# Shaping a minibinder for D-ribose pyranase

Target, D-ribose pyranase from Aeromonas salmonicida: MKRGVLLNAPLSALVAQMGHTDEITVCDAGLPIPAGPERIDLALMAGTPNLQTVLKALLTDLVVEKVIMASEIKLISPDTHQALLDQIETHSLEQGKPIAIEYCLHEEFKTRSRQSKAIVRSGEITPYANLILCAGVAF

Starting minibinder: QKIKDYDSLIFAGYTLPGYRVEEKPDYITLTNYKSRSENSVTLYSKDYKKISEYEYEFDRRIITLVPKQ

A model of the two together, with the target as the first chain:
């Protein structure tokens, strides 16, 4: 079997193909997913897998230089927002490079997600629990 | 420096009960004092505009504070 945290075949292939500045959207169960990006649907049932579980799997093998979130998350889902910030900070320390955090309106977030290489759907049901990962370089 | 409690905060189609607003020169703090964690959010002056006694513009939308009776 494959070793490590990330076992999912389509996610493993996605991470292996990420170039500098390529983007991945990781979304809740309700985010509209446009045509264009590869749709990777991991949602099994409400809440499962949650956003943080999907993010943990992706981050194990990905260098990230920037994360984009909808600013509405700050007021509407503050506990989830803080948990995501903590998870991003932990990854920044592990990879040895800073991660910039950018916010935009949710409508602009949806437009930006059209540029993603893939959109990974989780079973997350918390409002505005979505993020765009912008790939960095390991060197 | 101004602290006031409100019945609720309305934003983006959500109504969140029990908010405390603290106004400082360079930021405001919005605390949901009826939540179990008493979640607090700080908005800096570059990110919001006070519209009226009960309204702030944030992300080109309106935060509405409903006064207590």
């Amino acid at each position: 079997m494959k070793r490590g945290v990330l076992l999912n075949a389509p996610l493993s292939a996605l991470v292996a193909q990420m170039g500098h500045t390529d983007e991945i959207t990781v979304c809740d169960a309700g985010l509209p997913i446009p045509a264009g990006p590869e749709r990777i649907d991991l949602a099994l049932m409400a809440g499962t897998p949650n956003l943080q579980t999907v993010l943990k799997a992706l981050l194990t093998d990905l260098v990230v230089e920037k994360v984009i979130m909808a600013s509405e998350i700050k007021l509407i889902s503050p506990d989830t927002h803080q948990a995501l910030l903590d998870q991003i900070e932990t990854h920044s320390l592990e990879q040895g490079k800073p991660i910039a955090i950018e916010y935009c309106l949710h409508e602009e977030f949806k437009t930006r997600s059209r540029q993603s290489k893939a959109i990974v759907r989780s079973g997350e049901i918390t409002p505005y629990a979505n993020l765009i990962l912008c790939a960095g370089v390991a060197f | 420096q101004k602290i006031k409690d409100y019945d609720s905060l309305i934003f983006a189609g959500y109504t969140l009960p029990g908010y405390r607003v603290e106004e400082k020169p360079d930021y405001i703090t919005l605390t949901n004092y009826k939540s179990r964690s008493e979640n607090s959010v700080t908005l800096y002056s570059k990110d919001y505009k006070k519209i009226s006694e009960y309204e702030y513009e944030f992300d080109r939308r309106i935060i509405t504070l409903v006064p207590k009776q």

The target site includes a helical stretch carrying Ser71, Glu72, Lys74, Leu75, Ile76, Pro78, Asp79 and Gln82. Nearby lie Tyr103 and Cys104 on a strand, Glu108 on a helix, and the loop residues Leu105, Pro127 and Tyr128. The binder has 69 residues, so every higher residue number here belongs to the target.

Each effect described rests on a prediction of the interface, with structures and outcomes alike computed rather than measured. Every variant is built on and compared with the reference, meaning the best design so far. The first reference is the starting design, which has no reliable placement on the target.

## Variant 1: N39F/R61L

Problem. Does N39F/R61L leave binding unchanged?

Solution. No, predicted binding rises sharply, and this variant becomes the reference. The binder now takes a defined position, with Phe39, in a loop, against target Pro78 and Asp79. Leu61, on strand 8, meets Ser71, Glu72 and Leu105. Both substitutions supply nonpolar surface that could be buried, but this comparison cannot divide the credit between them.

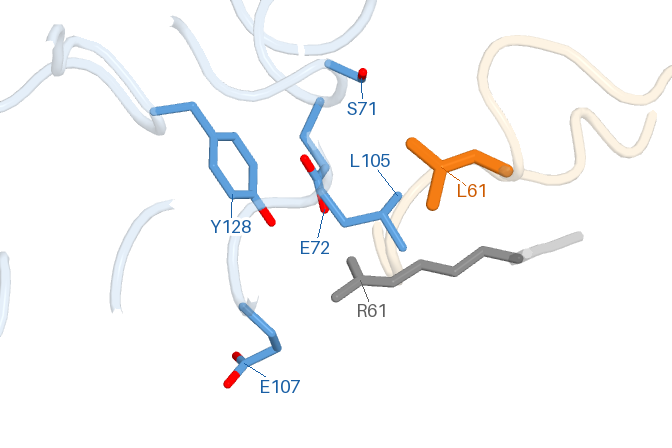
R61L is shown near target Ser71, Glu72 and Leu105, with the old side chain gray, the new one orange and target residues blue. Here and below, any dashes link polar atoms that lie close in one sampled model; the text goes by what most predictions agree on, which may be fewer bonds.

## Variant 2: F11I

Problem. What is the call on F11I: keep, cut or indifferent?

Solution. Cut; modelled binding worsens. On binder strand 1, Phe11 touches target Glu72, Leu75 and Ile76, whereas isoleucine misses Glu72. Binder Ala12 also loses Glu72 and Ile76, and Val41 loses Pro78, although Ser37 gains a hydrogen bond to Asp79. The smaller, branched side chain may seat this edge of the binder less well.

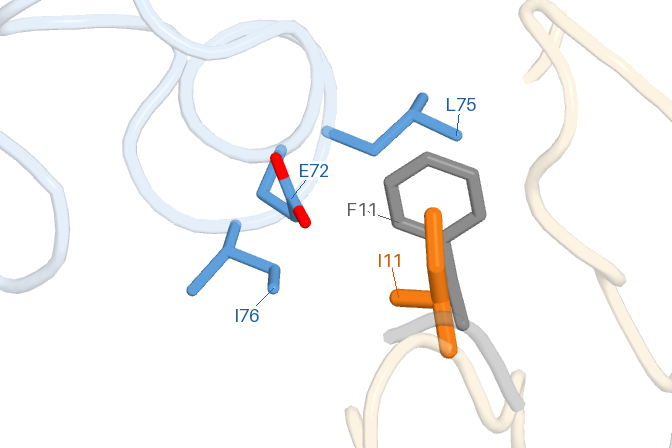
F11I is shown with target Glu72, Leu75 and Ile76.

## Variant 3: D59E

Problem. Does D59E improve recognition of the target?

Solution. Yes, predicted recognition improves, and D59E joins the reference. In a binder loop, Asp59 already forms a hydrogen bond to target Ser71 and a salt bridge with Lys74. Glutamate keeps both and also lies against Lys74. Binder Phe58 gains contact with Leu75, while Phe11 leaves Glu72 and Leu61 leaves Ser71. The extra methylene probably lets the carboxylate reach its partners more comfortably.

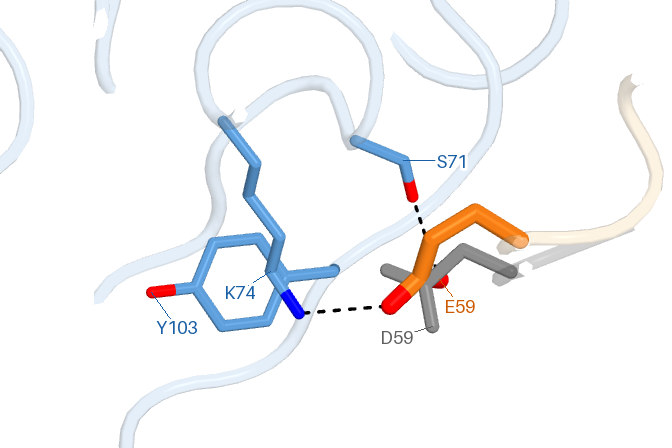
D59E is shown with target Ser71, Lys74 and Tyr103.

## Variant 4: E59Y/I63K

Problem. Is binding the same after E59Y/I63K?

Solution. No, computed binding falls steeply, and the binder can no longer be placed reliably. Tyrosine removes the charge that pairs with target Lys74. On binder strand 8, lysine puts a charge where Ile63 touches the target's nonpolar Leu75. Either substitution, or both, could be responsible.

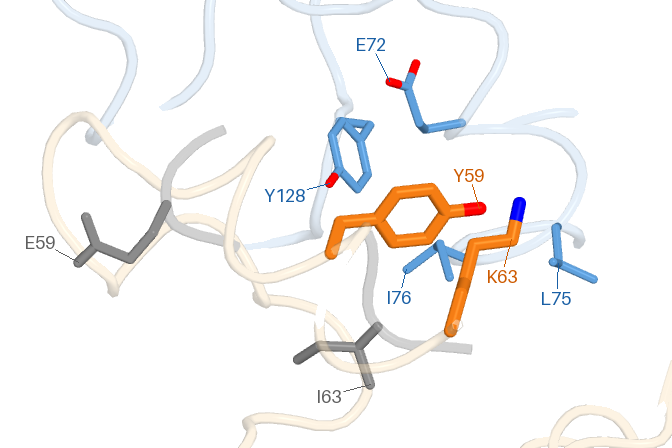
E59Y/I63K is shown near target Glu72, Leu75, Ile76 and Tyr128, with the old binder laid onto the new pose.

## Variant 5: F39W

Problem. Should F39W be kept or cut, or does it make no difference?

Solution. Cut; predicted binding weakens. Tryptophan touches target Pro78, Asp79 and Gln82, just as phenylalanine does. Elsewhere, binder Ala12 loses Ile76 and Glu59 loses its close packing with Lys74, while Phe11 regains Glu72. The larger ring finds no new partner and may nudge the rest of the binder out of position.

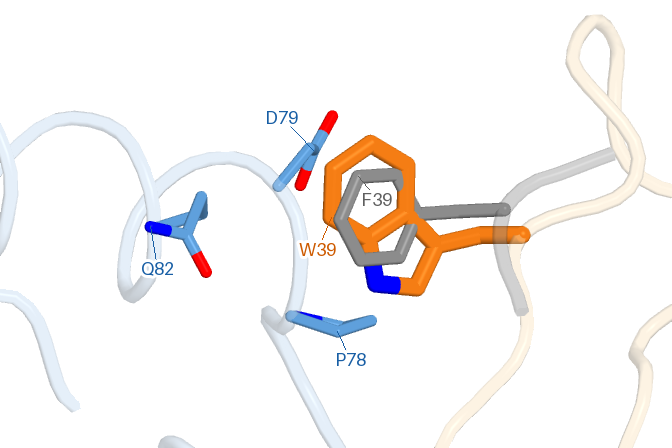
F39W is shown with target Pro78, Asp79 and Gln82.

## Variant 6: L61M

Problem. Does L61M confer better recognition of the target?

Solution. Yes, modelled recognition improves slightly, and Met61 is carried forward. Leucine contacts target Glu72 and Leu105, and methionine retains these while also reaching Ser71. Its longer, unbranched chain plausibly follows this surface a little more closely while remaining nonpolar.

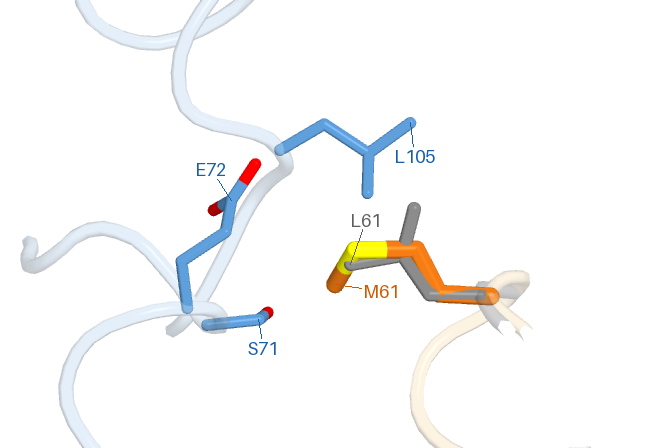
L61M is shown with target Ser71, Glu72 and Leu105.

## Variant 7: M61H

Problem. Does M61H leave binding unchanged?

Solution. No, predicted binding goes down. Histidine forms a hydrogen bond to target Glu72 but gives up Ser71 and Leu105. Binder Ala12, Leu30 and Phe39 lose Ile76, Leu75 and Asp79 respectively, although Phe11 gains Glu72. A polar group must shed water to make a hydrogen bond, and the net return here seems too small to replace methionine's packing.

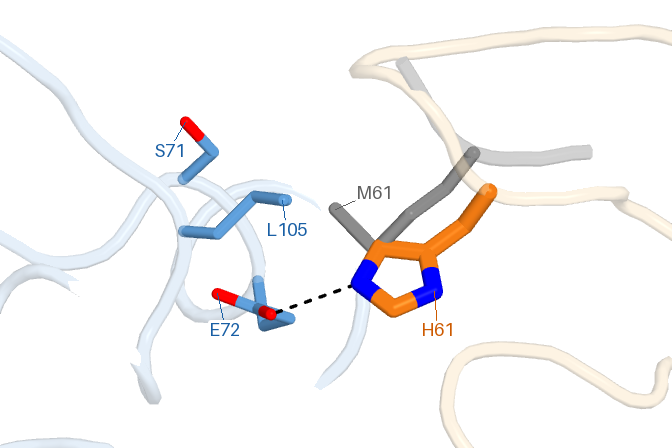
M61H is shown with target Ser71, Glu72 and Leu105.

## Variant 8: A12F/E59H

Problem. Make a call on A12F/E59H: keep, cut or indifferent?

Solution. Cut; computed binding is far worse, and no dependable arrangement of the complex emerges. The binder's small loop residue Ala12 sits against target Glu72 and Ile76, where phenylalanine may not fit. Histidine at 59 also removes the negative charge facing Lys74. The two effects cannot be separated here.

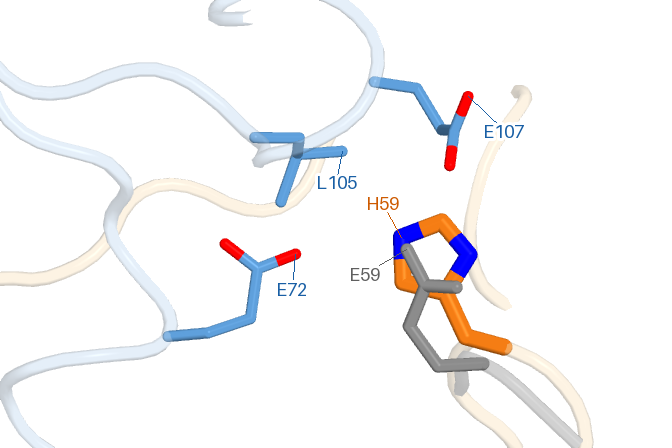
E59H is shown near target Glu72, Leu105 and Glu107, with the old binder laid onto the new pose.

## Variant 9: F39N/E59D

Problem. Does F39N/E59D improve recognition?

Solution. No, predicted recognition worsens when these starting residues return together. Binder Asn39 keeps target Pro78 but loses Asp79 and Gln82, while Ser37 gains a hydrogen bond to Asp79. Asp59 retains the hydrogen bond and salt bridge but no longer lies against Lys74, and binder Phe58 loses Leu75. Packing thins in both places, so this variant alone cannot assign the cost.

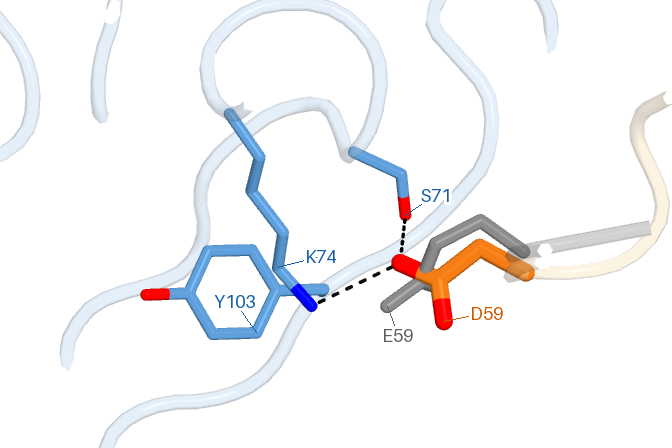
E59D is shown with target Ser71, Lys74 and Tyr103.

## Variant 10: F39G

Problem. Does binding stay the same with F39G?

Solution. No, modelled binding drops. Glycine makes no lasting contact where the ring covered target Pro78, Asp79 and Gln82. Binder Ala12 also loses Ile76, and Leu30 loses Leu75. Removing the side chain leaves this patch bare and may make the loop too flexible.

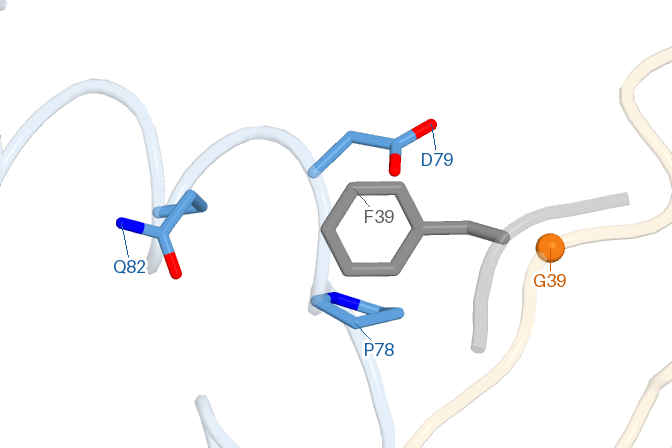
F39G is shown with target Pro78, Asp79 and Gln82.

## Variant 11: E59D

Problem. For E59D alone, is the call keep, cut or indifferent?

Solution. Cut; predicted binding worsens. Aspartate preserves the hydrogen bond to target Ser71 and the salt bridge with Lys74, but loses the packing against that lysine. Binder Phe58 again loses Leu75, while Phe11 gains Glu72. This mirrors variant 3 and suggests that side-chain length matters even when the charge is unchanged.

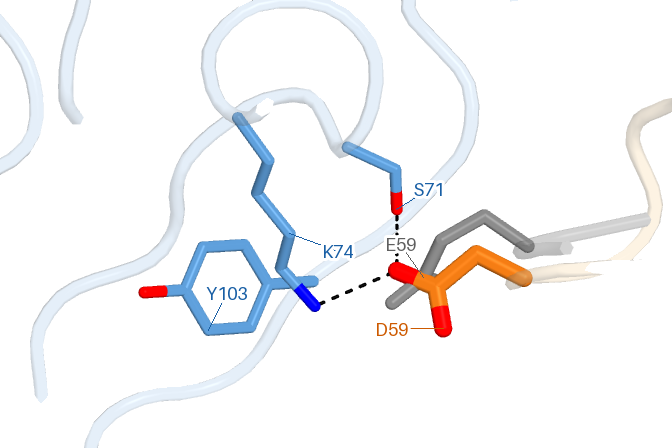
E59D is shown beside target Ser71, Lys74 and Tyr103.

## Variant 12: F39Y

Problem. Does F39Y help the binder recognize its target?

Solution. No, computed recognition worsens. Tyrosine stays against target Pro78 and Asp79 but loses Gln82. Its added hydroxyl makes no hydrogen bond to the target, so it may displace the ring without offering anything in return.

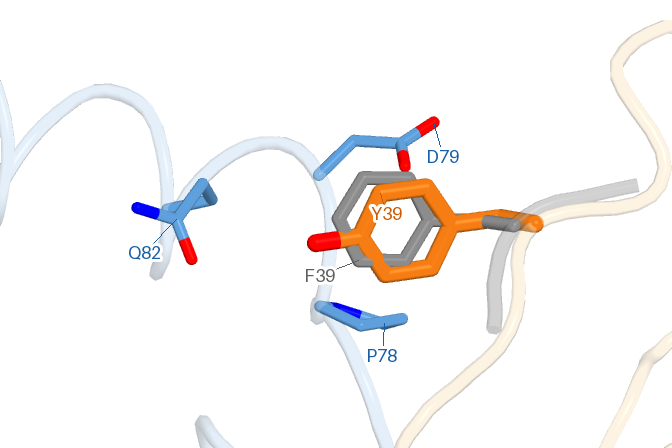
F39Y is shown with target Pro78, Asp79 and Gln82.

## Variant 13: F39K

Problem. Does F39K leave binding unchanged?

Solution. No, predicted binding declines. Lysine touches target Pro78 and Asp79 and adds a salt bridge with Asp79, but it loses Gln82, and binder Val41 loses Pro78. Salt bridges exposed to water often contribute little, and this one apparently fails to offset the lost packing.

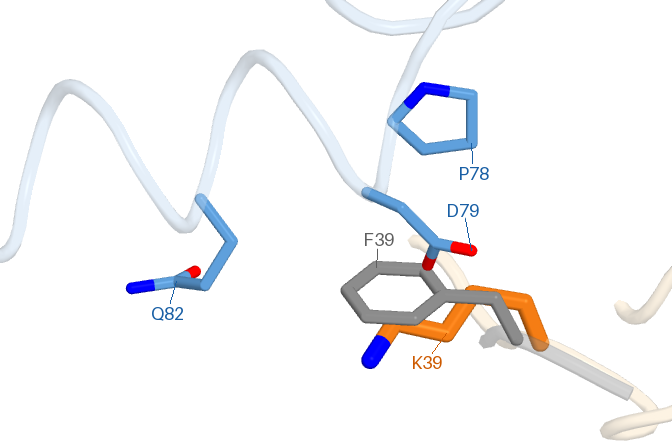
F39K is shown with target Pro78, Asp79 and Gln82.

## Variant 14: L16M/R60M

Problem. What is the call on L16M/R60M: keep, cut or indifferent?

Solution. Cut; modelled binding worsens. On binder strand 2, Leu16 only grazes target Leu75 and Ile76, and methionine makes firmer contact with Ile76. On strand 8, Arg60 rests against Leu105 and forms a salt bridge with Glu108, whereas Met60 has no consistent partner. Losing the arginine is the likelier cause, though the paired substitutions leave that unproven.

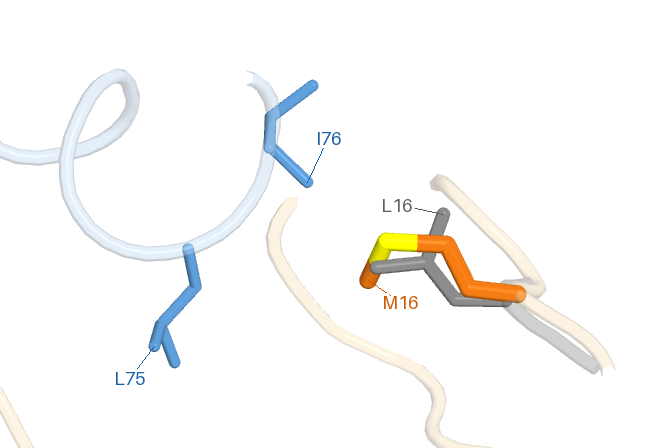
L16M is shown with target Leu75 and Ile76.

## Variant 15: L30F/E59L

Problem. Does L30F/E59L confer improved recognition?

Solution. No, predicted recognition is far worse. On binder strand 4, Leu30 touches target Leu75, but phenylalanine finds no stable contact. Leu59 lies against Ser71, Glu72 and Leu105, without the hydrogen bond or the Lys74 salt bridge. Among other shifts, binder Ala12 moves from Glu72 and Ile76 to Tyr128, and Val41 leaves Pro78. The binder appears to slide across the site, and either substitution could contribute.

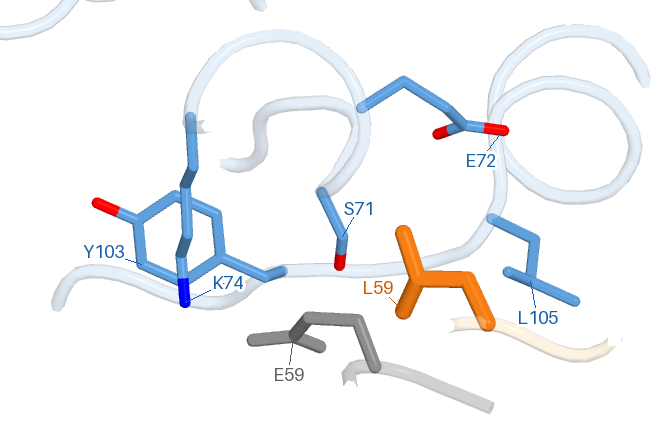
E59L is shown with target Ser71, Glu72, Lys74 and Leu105.

## Variant 16: E59N

Problem. Is binding unaffected by E59N?

Solution. No, computed binding falls sharply. Asparagine keeps a hydrogen bond to target Ser71 and touches Leu105, but loses Lys74 entirely. Binder Ala12 and Leu30 lose their contacts along the helix, while Phe11, Ser37 and Val41 gain others. Aspartate is about the same size and costs less, which points to the negative charge as a major part of this position's value.

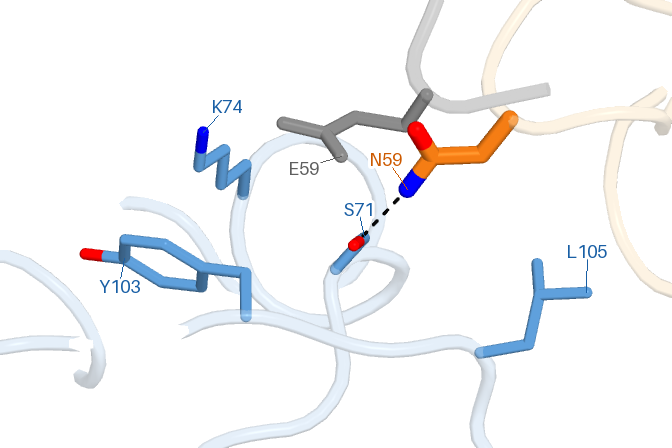
E59N is shown with target Ser71, Lys74, Tyr103 and Leu105.

## Variant 17: F39N

Problem. For F39N alone, is the call keep, cut or indifferent?

Solution. Indifferent; predicted binding is about level, and the reference retains Phe39. Asparagine keeps target Pro78 and loses Asp79 and Gln82, but binder Ser37 gains a hydrogen bond to Asp79 that may compensate. An aromatic ring is therefore not required here. The result points to E59D as the cost in variant 9. It also hints that R61L drives the gain in variant 1, although the surrounding sequence differs.

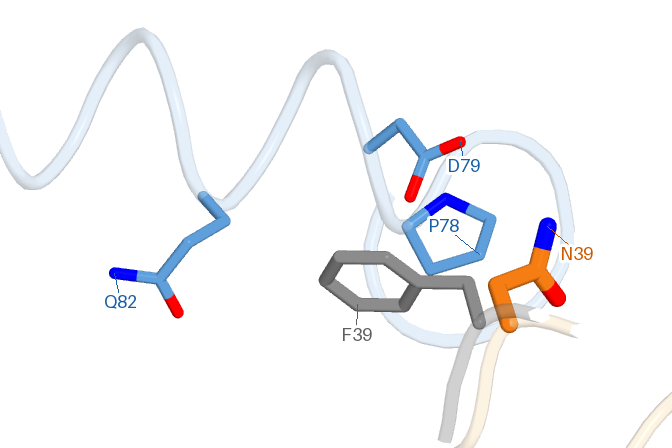
F39N is shown with target Pro78, Asp79 and Gln82.

## Variant 18: F58W

Problem. Does F58W improve recognition of the target?

Solution. No, modelled recognition is much worse. On binder strand 7, either ring contacts target Lys74 and Leu75, so the local contacts do not explain the drop. Elsewhere, binder Ala12 loses Glu72 and Ile76 and Leu30 loses Leu75, while Phe11 gains Glu72 and Ser37 bonds to Asp79. The bulkier indole may tilt the binder against the helix.

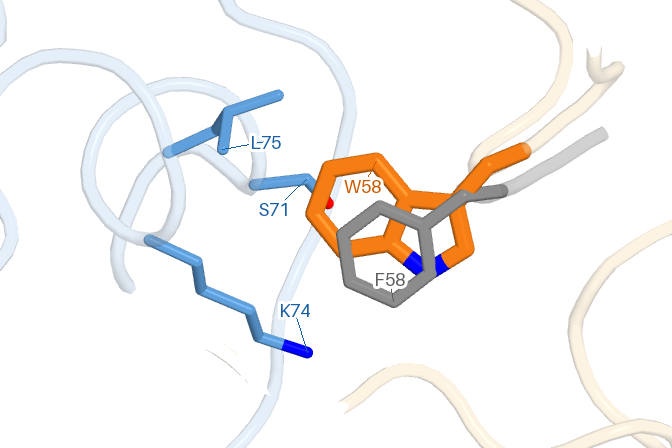
F58W is shown with target Ser71, Lys74 and Leu75.

## Variant 19: V41F

Problem. Does V41F leave binding unchanged?

Solution. No, predicted binding drops steeply, and the binder's position becomes uncertain. In the reference, Val41 on strand 5 nestles against target Leu75 and Pro78. Phenylalanine is probably too large for that space, though there is no trustworthy structure to confirm it.

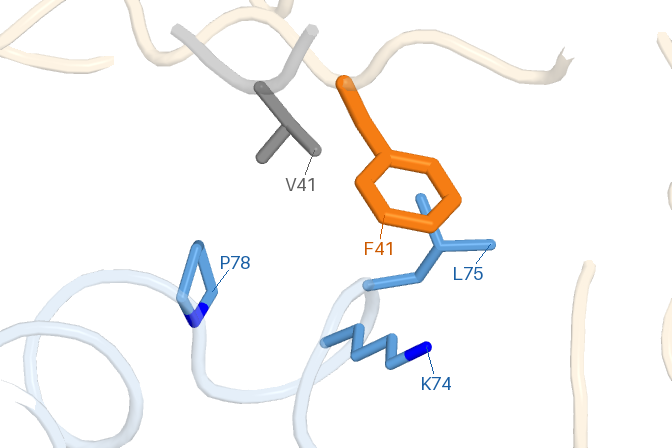
V41F is shown with target Lys74, Leu75 and Pro78.

## What this target wants from a binder

The best design is variant 6, which carries N39F/D59E/R61M relative to the start. It has a confidently modelled interface and far better predicted binding than the starting design.

Final sequence: QKIKDYDSLIFAGYTLPGYRVEEKPDYITLTNYKSRSEFSVTLYSKDYKKISEYEYEFERMIITLVPKQ

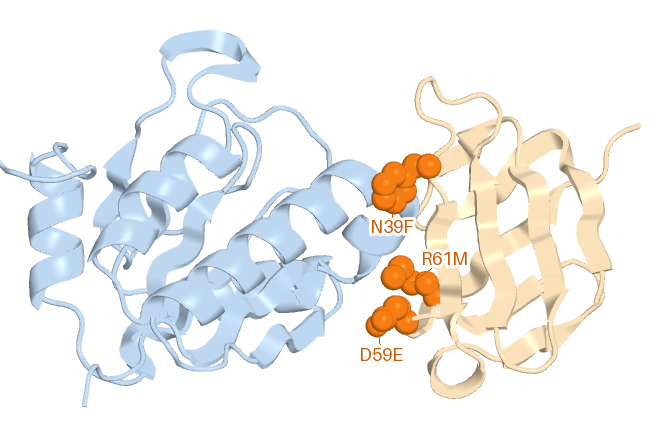
The whole final complex is shown with the target pale blue, the binder pale orange and the side chains that differ from the start as orange spheres.

The predictions favor a closely fitted, largely nonpolar surface around target Leu75 and Ile76, supplied by binder Phe11, Ala12, Tyr14, Leu30, Val41, Phe58 and Ile63. Size appears to matter here, since enlarging Val41 to phenylalanine or Phe58 to tryptophan is strongly disfavored, and shrinking Phe11 to isoleucine also costs. Substitutions at 12, 30 and 63 fare badly but always accompany the loss of Glu59, so their own effects are unknown, and Tyr14 is untested.

Beside that surface, the predictions favor glutamate at binder position 59, with the charge and reach to engage target Ser71 and Lys74. Position 61 does best with a flexible nonpolar chain against Glu72 and Leu105, methionine slightly ahead of leucine. Binder Arg60, paired with target Glu108, appears worth retaining. Over target Pro78, binder position 39 accepts phenylalanine or asparagine, while tryptophan, tyrosine, lysine and glycine all do worse.

Above all, the predictions argue against removing the charge at 59, crowding target Leu75 with larger rings, and assuming that a new hydrogen bond or salt bridge will repay lost packing.